# Mutating a minibinder against a bacterial DJ-1/PfpI family protein

Target sequence: MGKILIVLSAADHWMRADGTLAPAGFWAEELINMHRVLVAAGQEVDVATPGGMTPVPDPDSLNQEFVGPDAARFKAYLEALAPCLRSTLRLSDVSAATYGAVVIPGGHGPLEDLYKDPDMGRLLEEADRGE

Starting binder: PRLRDRGLALFAPVAPDEDPEEVMRRRAETALRDNERVLEFLRRRAEDDEDVRERLVPLLEALLDLARASSSPFSFFFFIPFSS

Structure prediction before any mutation:
């Protein structure tokens, strides 16, 4: 019986195959809803990022033209989460033994940092050995 | 298949000759199916494990419901239960 870990990319951009850069970040609604479900279920939740860097939202996920009128609500929720997001755990410091599960939101950010992060690979290998 | 290999495949760079949006859509569909398989696995473990039955199964069910109801065409997540 352990906590729940959310692993977020800390990338603010990702590189397309042609070498150009595009904005990246966590998708606001997805993180918000995931966090709400876990907290409502009484879970202790940690958030980890590569190097403990503060993750940023994908700007499109807060753009009213893209997500509609809920953009303001998402911004307000993320402002309430800011202390937690500013003090994420370092991915190098987390261990599978502390947690009952890890949840990793998708998107383009993980392509930029999590895919090549040896600590992400280590965490997944620890999960494999526990089974 | 190993969790490391499956997880890393969902985060791999997009090949130059592929449309990034289509690839991410396919990965979201794959992640949904993988999480459903994880849910089936957890339901079997729930017979003998109260924490899995009372906590992990309901959590993954709730998270899958959110993903299925999401307005984002690329909403997905990777759920990794840790054995113990």

Every structure and binding outcome here is a computational prediction, and none comes from an assay.

## Candidate 1: A12L/P81Q

Binder loop residue Ala12 rested against target Tyr115, while strand residue Pro81 grazed target Gly100 and Ala101. In the A12L/P81Q variant, the predicted hold on the target was far weaker. Leu12 only brushed the target's Leu111 and Tyr115, and Gln81 gained nothing. Crowding at 12 or lost rigidity at 81 could be responsible. The starting design remained the current lead.

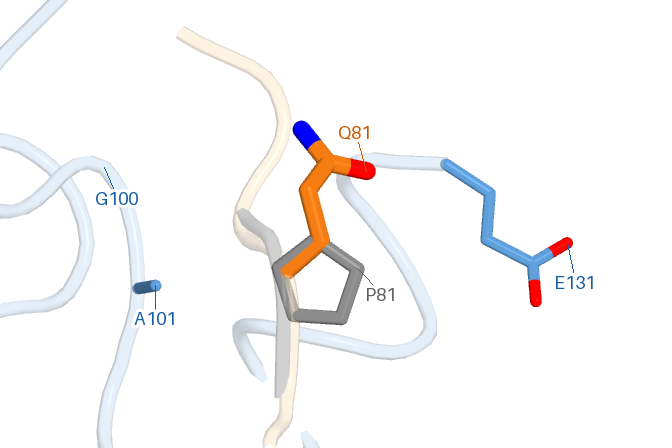
P81Q beside target Gly100, Ala101 and Glu131, with the old side chain gray, the new one orange and target residues blue. These views use one predicted model apiece and draw its polar contacts as dashes; the description keeps to bonds found in a majority of the models.

## Candidate 2: F76Y

In a binder loop, Phe76 lay against target Gly106 and hydrogen-bonded through its backbone to Gly106 and Glu30. The change did not appreciably alter predicted affinity. Tyr76 kept the Gly106 contacts and traded the Glu30 bond for one to the target's Gly107 backbone, apparently an even exchange. It was not kept.

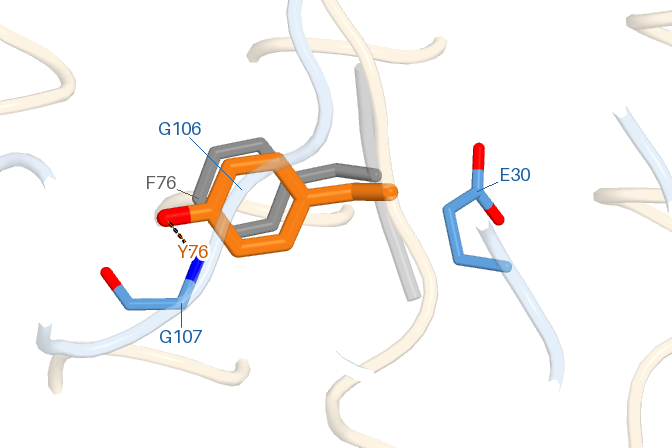
F76Y with target Glu30, Gly106 and Gly107.

## Candidate 3: S83K

Near the binder's C-terminus, Ser83 hydrogen-bonded to the backbone of target Gly130 and touched Glu131. Compared with the current lead, S83K gave equivalent modelled binding and was left behind. Lysine touched both residues without a hydrogen bond or salt bridge, suggesting that the serine's bond mattered little.

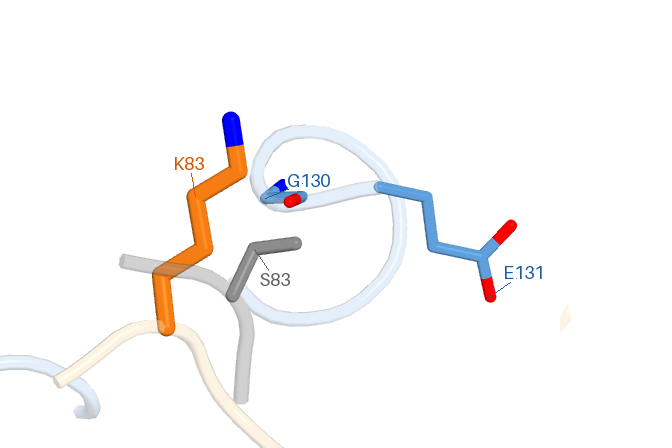
S83K beside target Gly130 and Glu131.

## Candidate 4: F77H

Phe77, on the binder's strand, sat against target Met34 and Val103. Predicted affinity went up with F77H, which became the current lead. His77 instead touched target Ile104 and paired with its backbone, as binder Phe78 originally had, suggesting that the strand had shifted register. Binder Ser70 and Ser72 gained hydrogen bonds to target Glu29 and Glu30, respectively. A smaller, polar ring may suit this acidic neighborhood better.

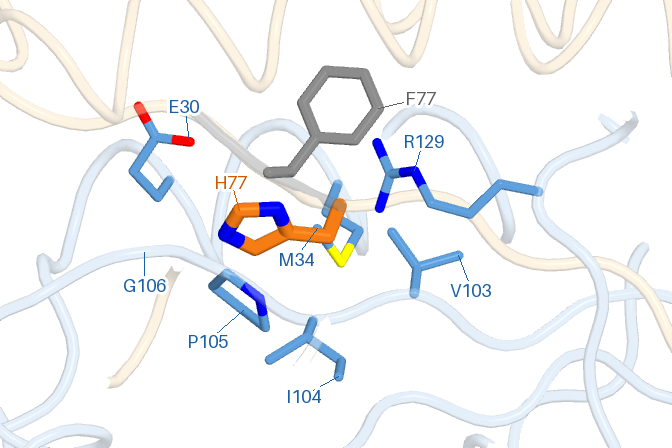
F77H among target residues including Glu30, Met34, Val103 and Ile104.

## Candidate 5: L56A

Leu56, in the binder's third helix, made only glancing contact with target Ile4 and Gly100. Per the model, L56A probably impaired recognition severely, and it was dropped. Ala56 touched target Met1, but neighboring binder Arg55 lost its hydrogen bonds to target Gly2 and Gln43, and binder Pro20 left target Trp14. The leucine's bulk may have helped seat the helix despite its little direct contact.

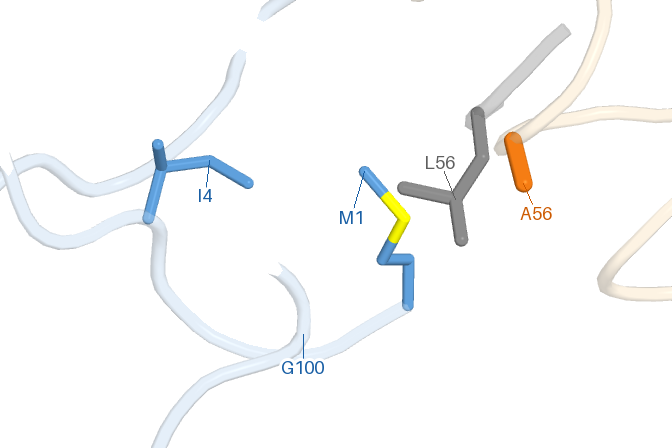
L56A near target Met1, Ile4 and Gly100.

## Candidate 6: I80L

In the current lead, binder strand residue Ile80 touched target Asp128 and paired with its backbone. As far as predicted binding went, I80L was neutral and was not adopted. Leu80 merely skimmed target Gly100 and Ala127, while binder Leu3 regained a backbone hydrogen bond to Asp128, perhaps offsetting the loss.

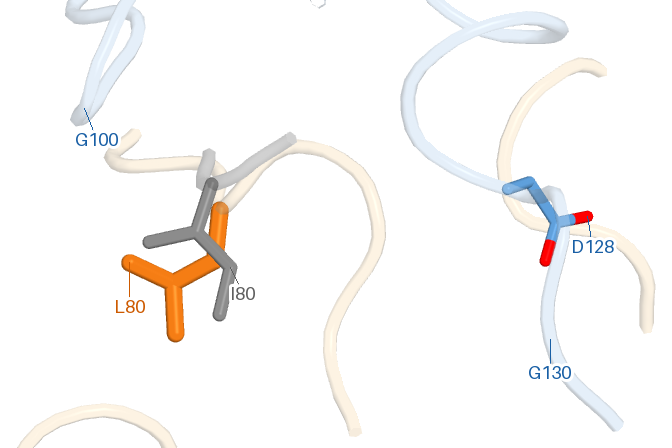
I80L with target Gly100, Asp128 and Gly130.

## Candidate 7: G7F/F78M

Gly7, in the binder's first helix, scarcely reached target Leu124, and strand residue Phe78 lay against target Ala101 and Val103. The double mutant's predicted hold was stronger, making it the current lead, with F77H retained.

Phe7 nestled among the target's Ile104, Leu114, Tyr115, Met120 and Leu124. Met78 touched Ile104 and paired with its backbone, apparently restoring the original register, with His77 now against target Met34 and Val103 and hydrogen-bonded to Glu30. Filling a hydrophobic pocket that glycine could not is an attractive explanation, but neither mutation was tried alone.

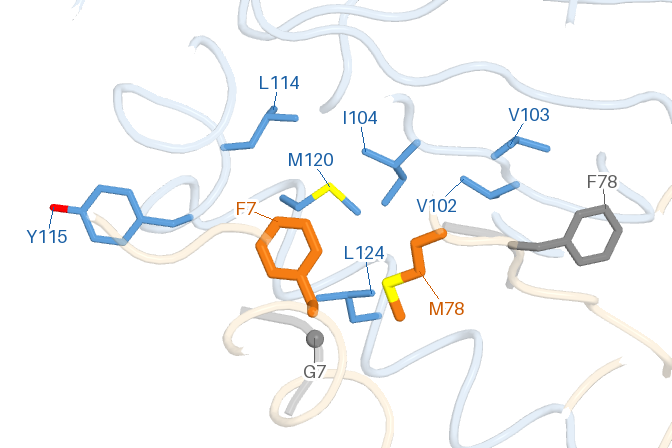
G7F/F78M with target residues including Ile104, Leu114, Tyr115, Met120 and Leu124.

## Candidate 8: F74M

Binder loop residue Phe74 leaned on target Trp27 and His108. Changing it left computed affinity essentially unaltered, so the lead stood. Met74 kept Trp27 and touched target Gly107 in place of His108, implying that an aromatic ring was dispensable here.

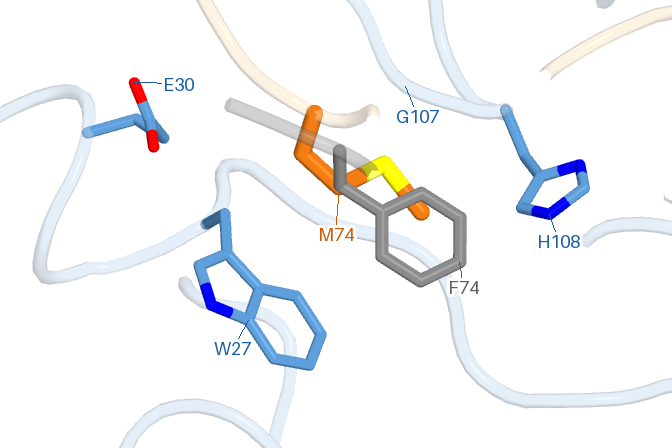
F74M near target Trp27, Glu30, Gly107 and His108.

## Candidate 9: L3I/F74Y

Leu3, in the binder's first helix, touched target Ala127 and Asp128, with a backbone hydrogen bond to the latter; binder Phe74 met target Trp27 and His108. Against the current lead, the pair produced comparable predicted binding and was set aside. Both replacements reproduced the old contacts, as conservative swaps often do.

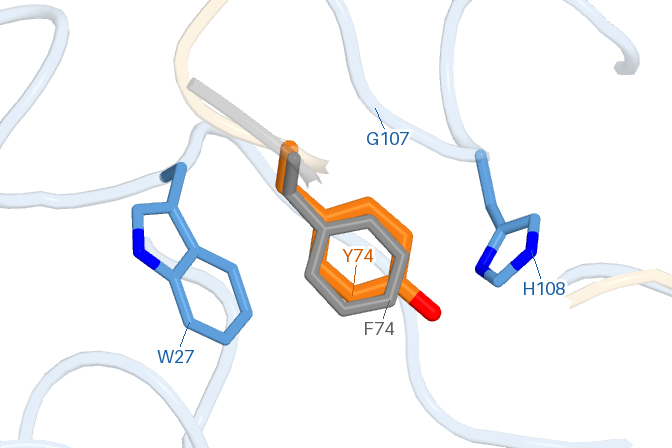
F74Y, from L3I/F74Y, beside target Trp27, Gly107 and His108.

## Candidate 10: A62Q

Ala62, in the binder's third helix, contacted target Val37. Predicted affinity stayed flat with A62Q, which was not retained. Gln62 still touched Val37. Binder Ser72 gained a hydrogen bond to target Glu30 while binder Arg55 lost its bond to target Gly2, changes that may have cancelled out.

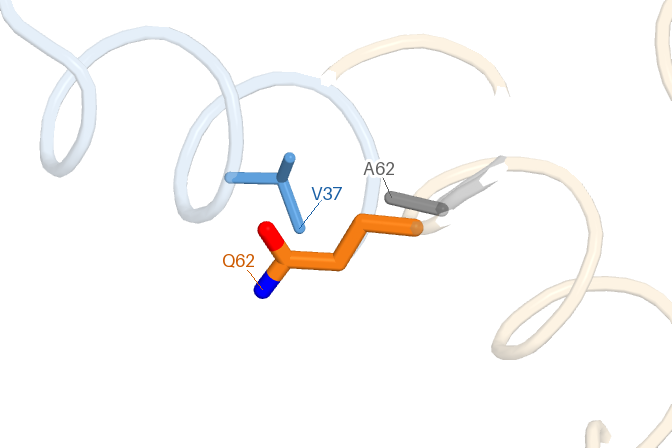
A62Q next to target Val37.

## Candidate 11: R2E/F7S

In the binder's first helix, Arg2 grazed target Asp128, and Phe7 filled the pocket between target Ile104 and Leu124. According to the model, R2E/F7S probably damaged recognition badly, and it was discarded. Ser7 reached only Leu124, Glu2 still grazed Asp128, and binder Leu3 lost its hydrogen bond there. Emptying the pocket was the likelier cause, though repulsion between Glu2 and Asp128 could have contributed.

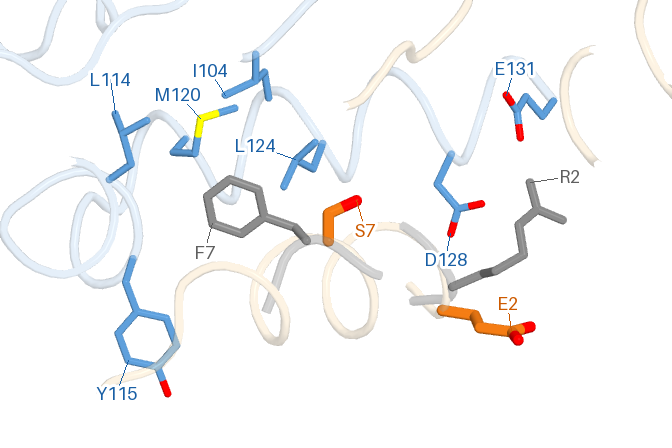
R2E/F7S with target residues including Ile104, Tyr115, Leu124 and Asp128.

## Candidate 12: L66V/F74V

Leu66, in the binder's third helix, touched target Asn33 and Val37, while binder Phe74 rested on target Trp27 and His108. For predicted binding, the pair was neutral, and the lead was unchanged. Val66 kept both partners, and Val74 met the target's Trp27, Glu30 and Gly106. Smaller hydrophobic side chains seemed sufficient.

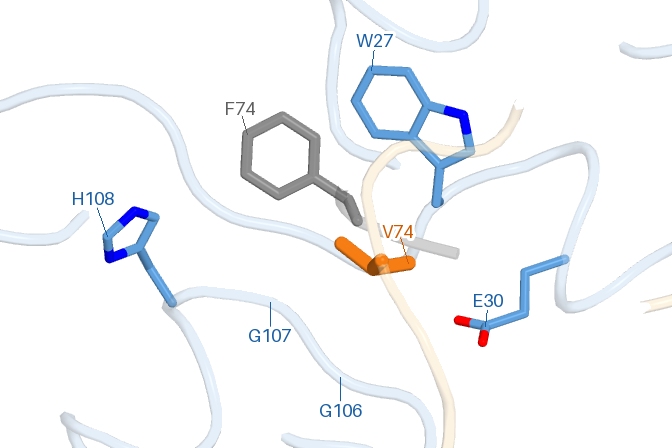
F74V, from L66V/F74V, among target Trp27, Glu30, Gly106, Gly107 and His108.

## Candidate 13: L66V

Here binder Leu66, against target Asn33 and Val37, was shortened on its own. The variant's modelled hold was about the same, and it was not carried forward. Val66 touched only Asn33 this time, suggesting that its contact with Val37 contributed little.

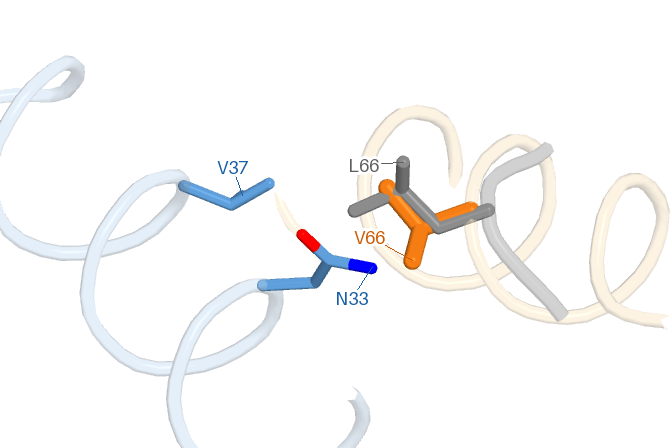
L66V beside target Asn33 and Val37.

## Candidate 14: P13I/A62Y

Binder loop residue Pro13 sat against target Tyr115, and binder Ala62 against target Val37. Together the mutations sharply decreased predicted affinity and were dropped. Ile13 left Tyr115 and only skimmed target Leu111. Tyr62 kept Val37 and hydrogen-bonded to target Arg36, but binder Leu59 and Leu66 lost target Gln43 and Val37, respectively. Losing proline may have loosened the loop, or tyrosine's bulk may have nudged the third helix.

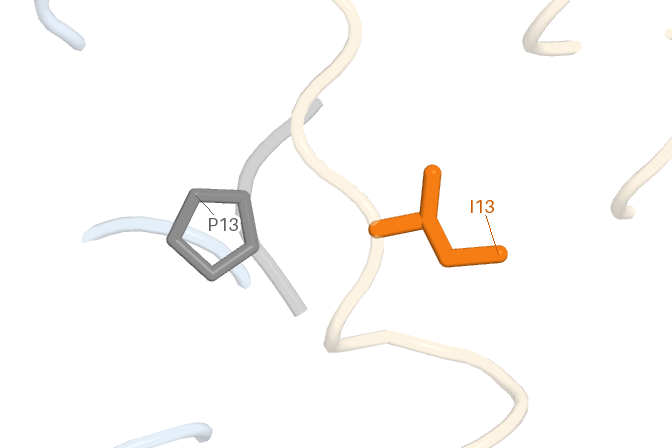
P13I, with the old binder laid onto the new pose and no target residue close enough to draw.

## Candidate 15: R2N

Binder Arg2 had only a fleeting contact with target Asp128. Relative to the current lead, R2N gave equivalent predicted binding and was not taken up. Asn2 touched Asp128 just as lightly, so the positive charge seemed unnecessary. This points toward position 7 in candidate 11, without clearing glutamate.

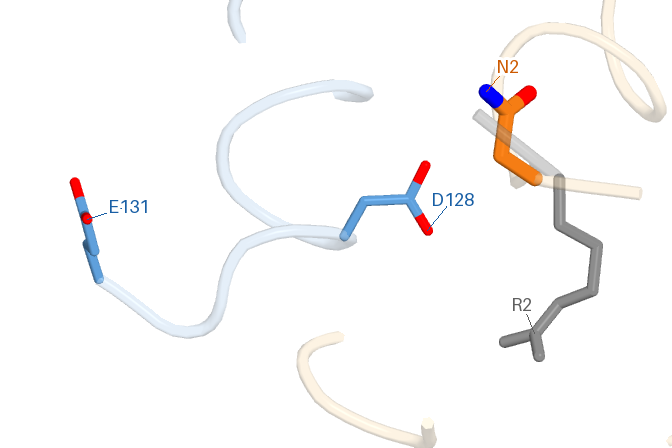
R2N near target Asp128 and Glu131.

## Candidate 16: F74Y

Binder Phe74, on target Trp27 and His108, now became tyrosine without an accompanying mutation. Computed affinity held level, and the lead stayed. Tyr74 kept both contacts and added target Gly107, consistent with a permissive site where the hydroxyl offered no advantage.

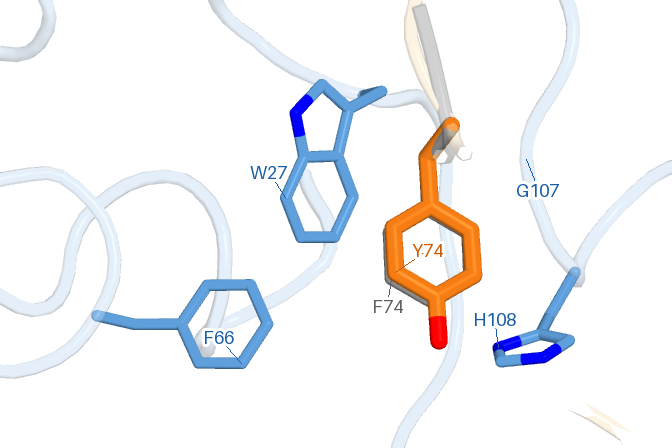
F74Y with target Trp27, Phe66, Gly107 and His108.

## Candidate 17: R2Q/F7Y

Binder Arg2 brushed target Asp128, while binder Phe7 occupied the hydrophobic pocket beside target Tyr115. Per the model, R2Q/F7Y probably impaired recognition, and it was not kept. Gln2 had no lasting contact, and binder Leu3 lost its hydrogen bond to Asp128. Tyr7 stayed in the pocket, hydrogen-bonding to the backbones of target Leu114 and Tyr115. Those bonds may not have repaid the cost of burying a hydroxyl, although R2Q's share was not isolated.

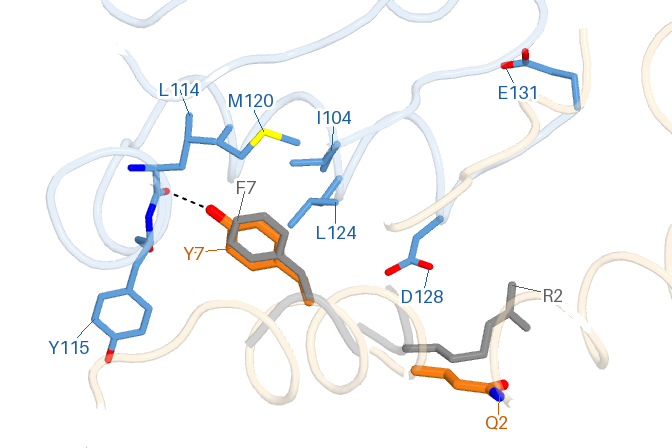
R2Q/F7Y with target residues including Leu114, Tyr115, Leu124 and Asp128.

## Candidate 18: F76M/F82L

Flanking the binder's strand, Phe76 lay on target Gly106, and Phe82 among target Ala96, Tyr99, Val102, Leu123 and Ala127. In terms of predicted binding, the pair was neutral and was not adopted. Met76 and Leu82 preserved the backbone pairing with target Gly106 and Gly100, respectively, and Leu82 kept most hydrophobic neighbors, though not Leu123. Neither ring appeared essential.

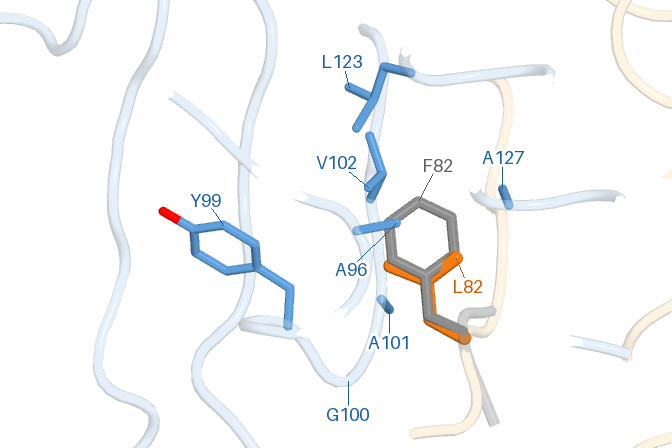
F82L, from F76M/F82L, among target residues including Ala96, Tyr99, Val102, Leu123 and Ala127.

## What the target wants from a binder

The best design was candidate 7, carrying G7F/F77H/F78M. It was predicted to bind far better than the start, with a confidently modelled interface.

Final binder: PRLRDRFLALFAPVAPDEDPEEVMRRRAETALRDNERVLEFLRRRAEDDEDVRERLVPLLEALLDLARASSSPFSFHMFIPFSS

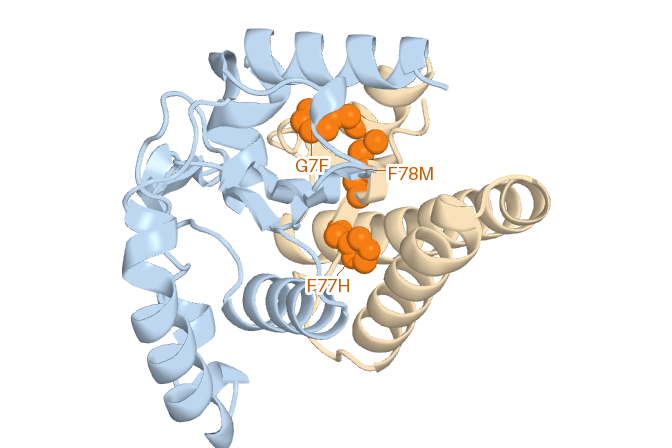
The final complex, with the target pale blue, the binder pale orange and side chains that differ from the start as orange spheres.

The predictions favor a binder that pairs its backbone with target Gly100, Val102, Ile104 and Gly106, through binder positions 82, 80, 78 and 76. Along that stretch, they favor histidine at 77 near target Glu30 and a hydrophobic residue at 82. They also favor phenylalanine at binder position 7, in the pocket formed by target Ile104, Leu114, Tyr115, Met120 and Leu124, together with methionine at 78.

On the third helix, the best design kept binder Leu56, with Leu59 and Leu63 covering target Ile4, Met34, Val37 and Leu38, and Arg55 hydrogen-bonding to target Gly2 and Gln43. Binder position 74 accepted varied hydrophobic or aromatic side chains, and 3, 66, 76, 80 and 83 tolerated the replacements tried without predicted gain.

The predictions disfavor shrinking binder Leu56 to alanine. On evidence from double mutants only, they also argue against serine or tyrosine at 7, and against the pairs that combined a proline replacement with added bulk, A12L/P81Q and P13I/A62Y.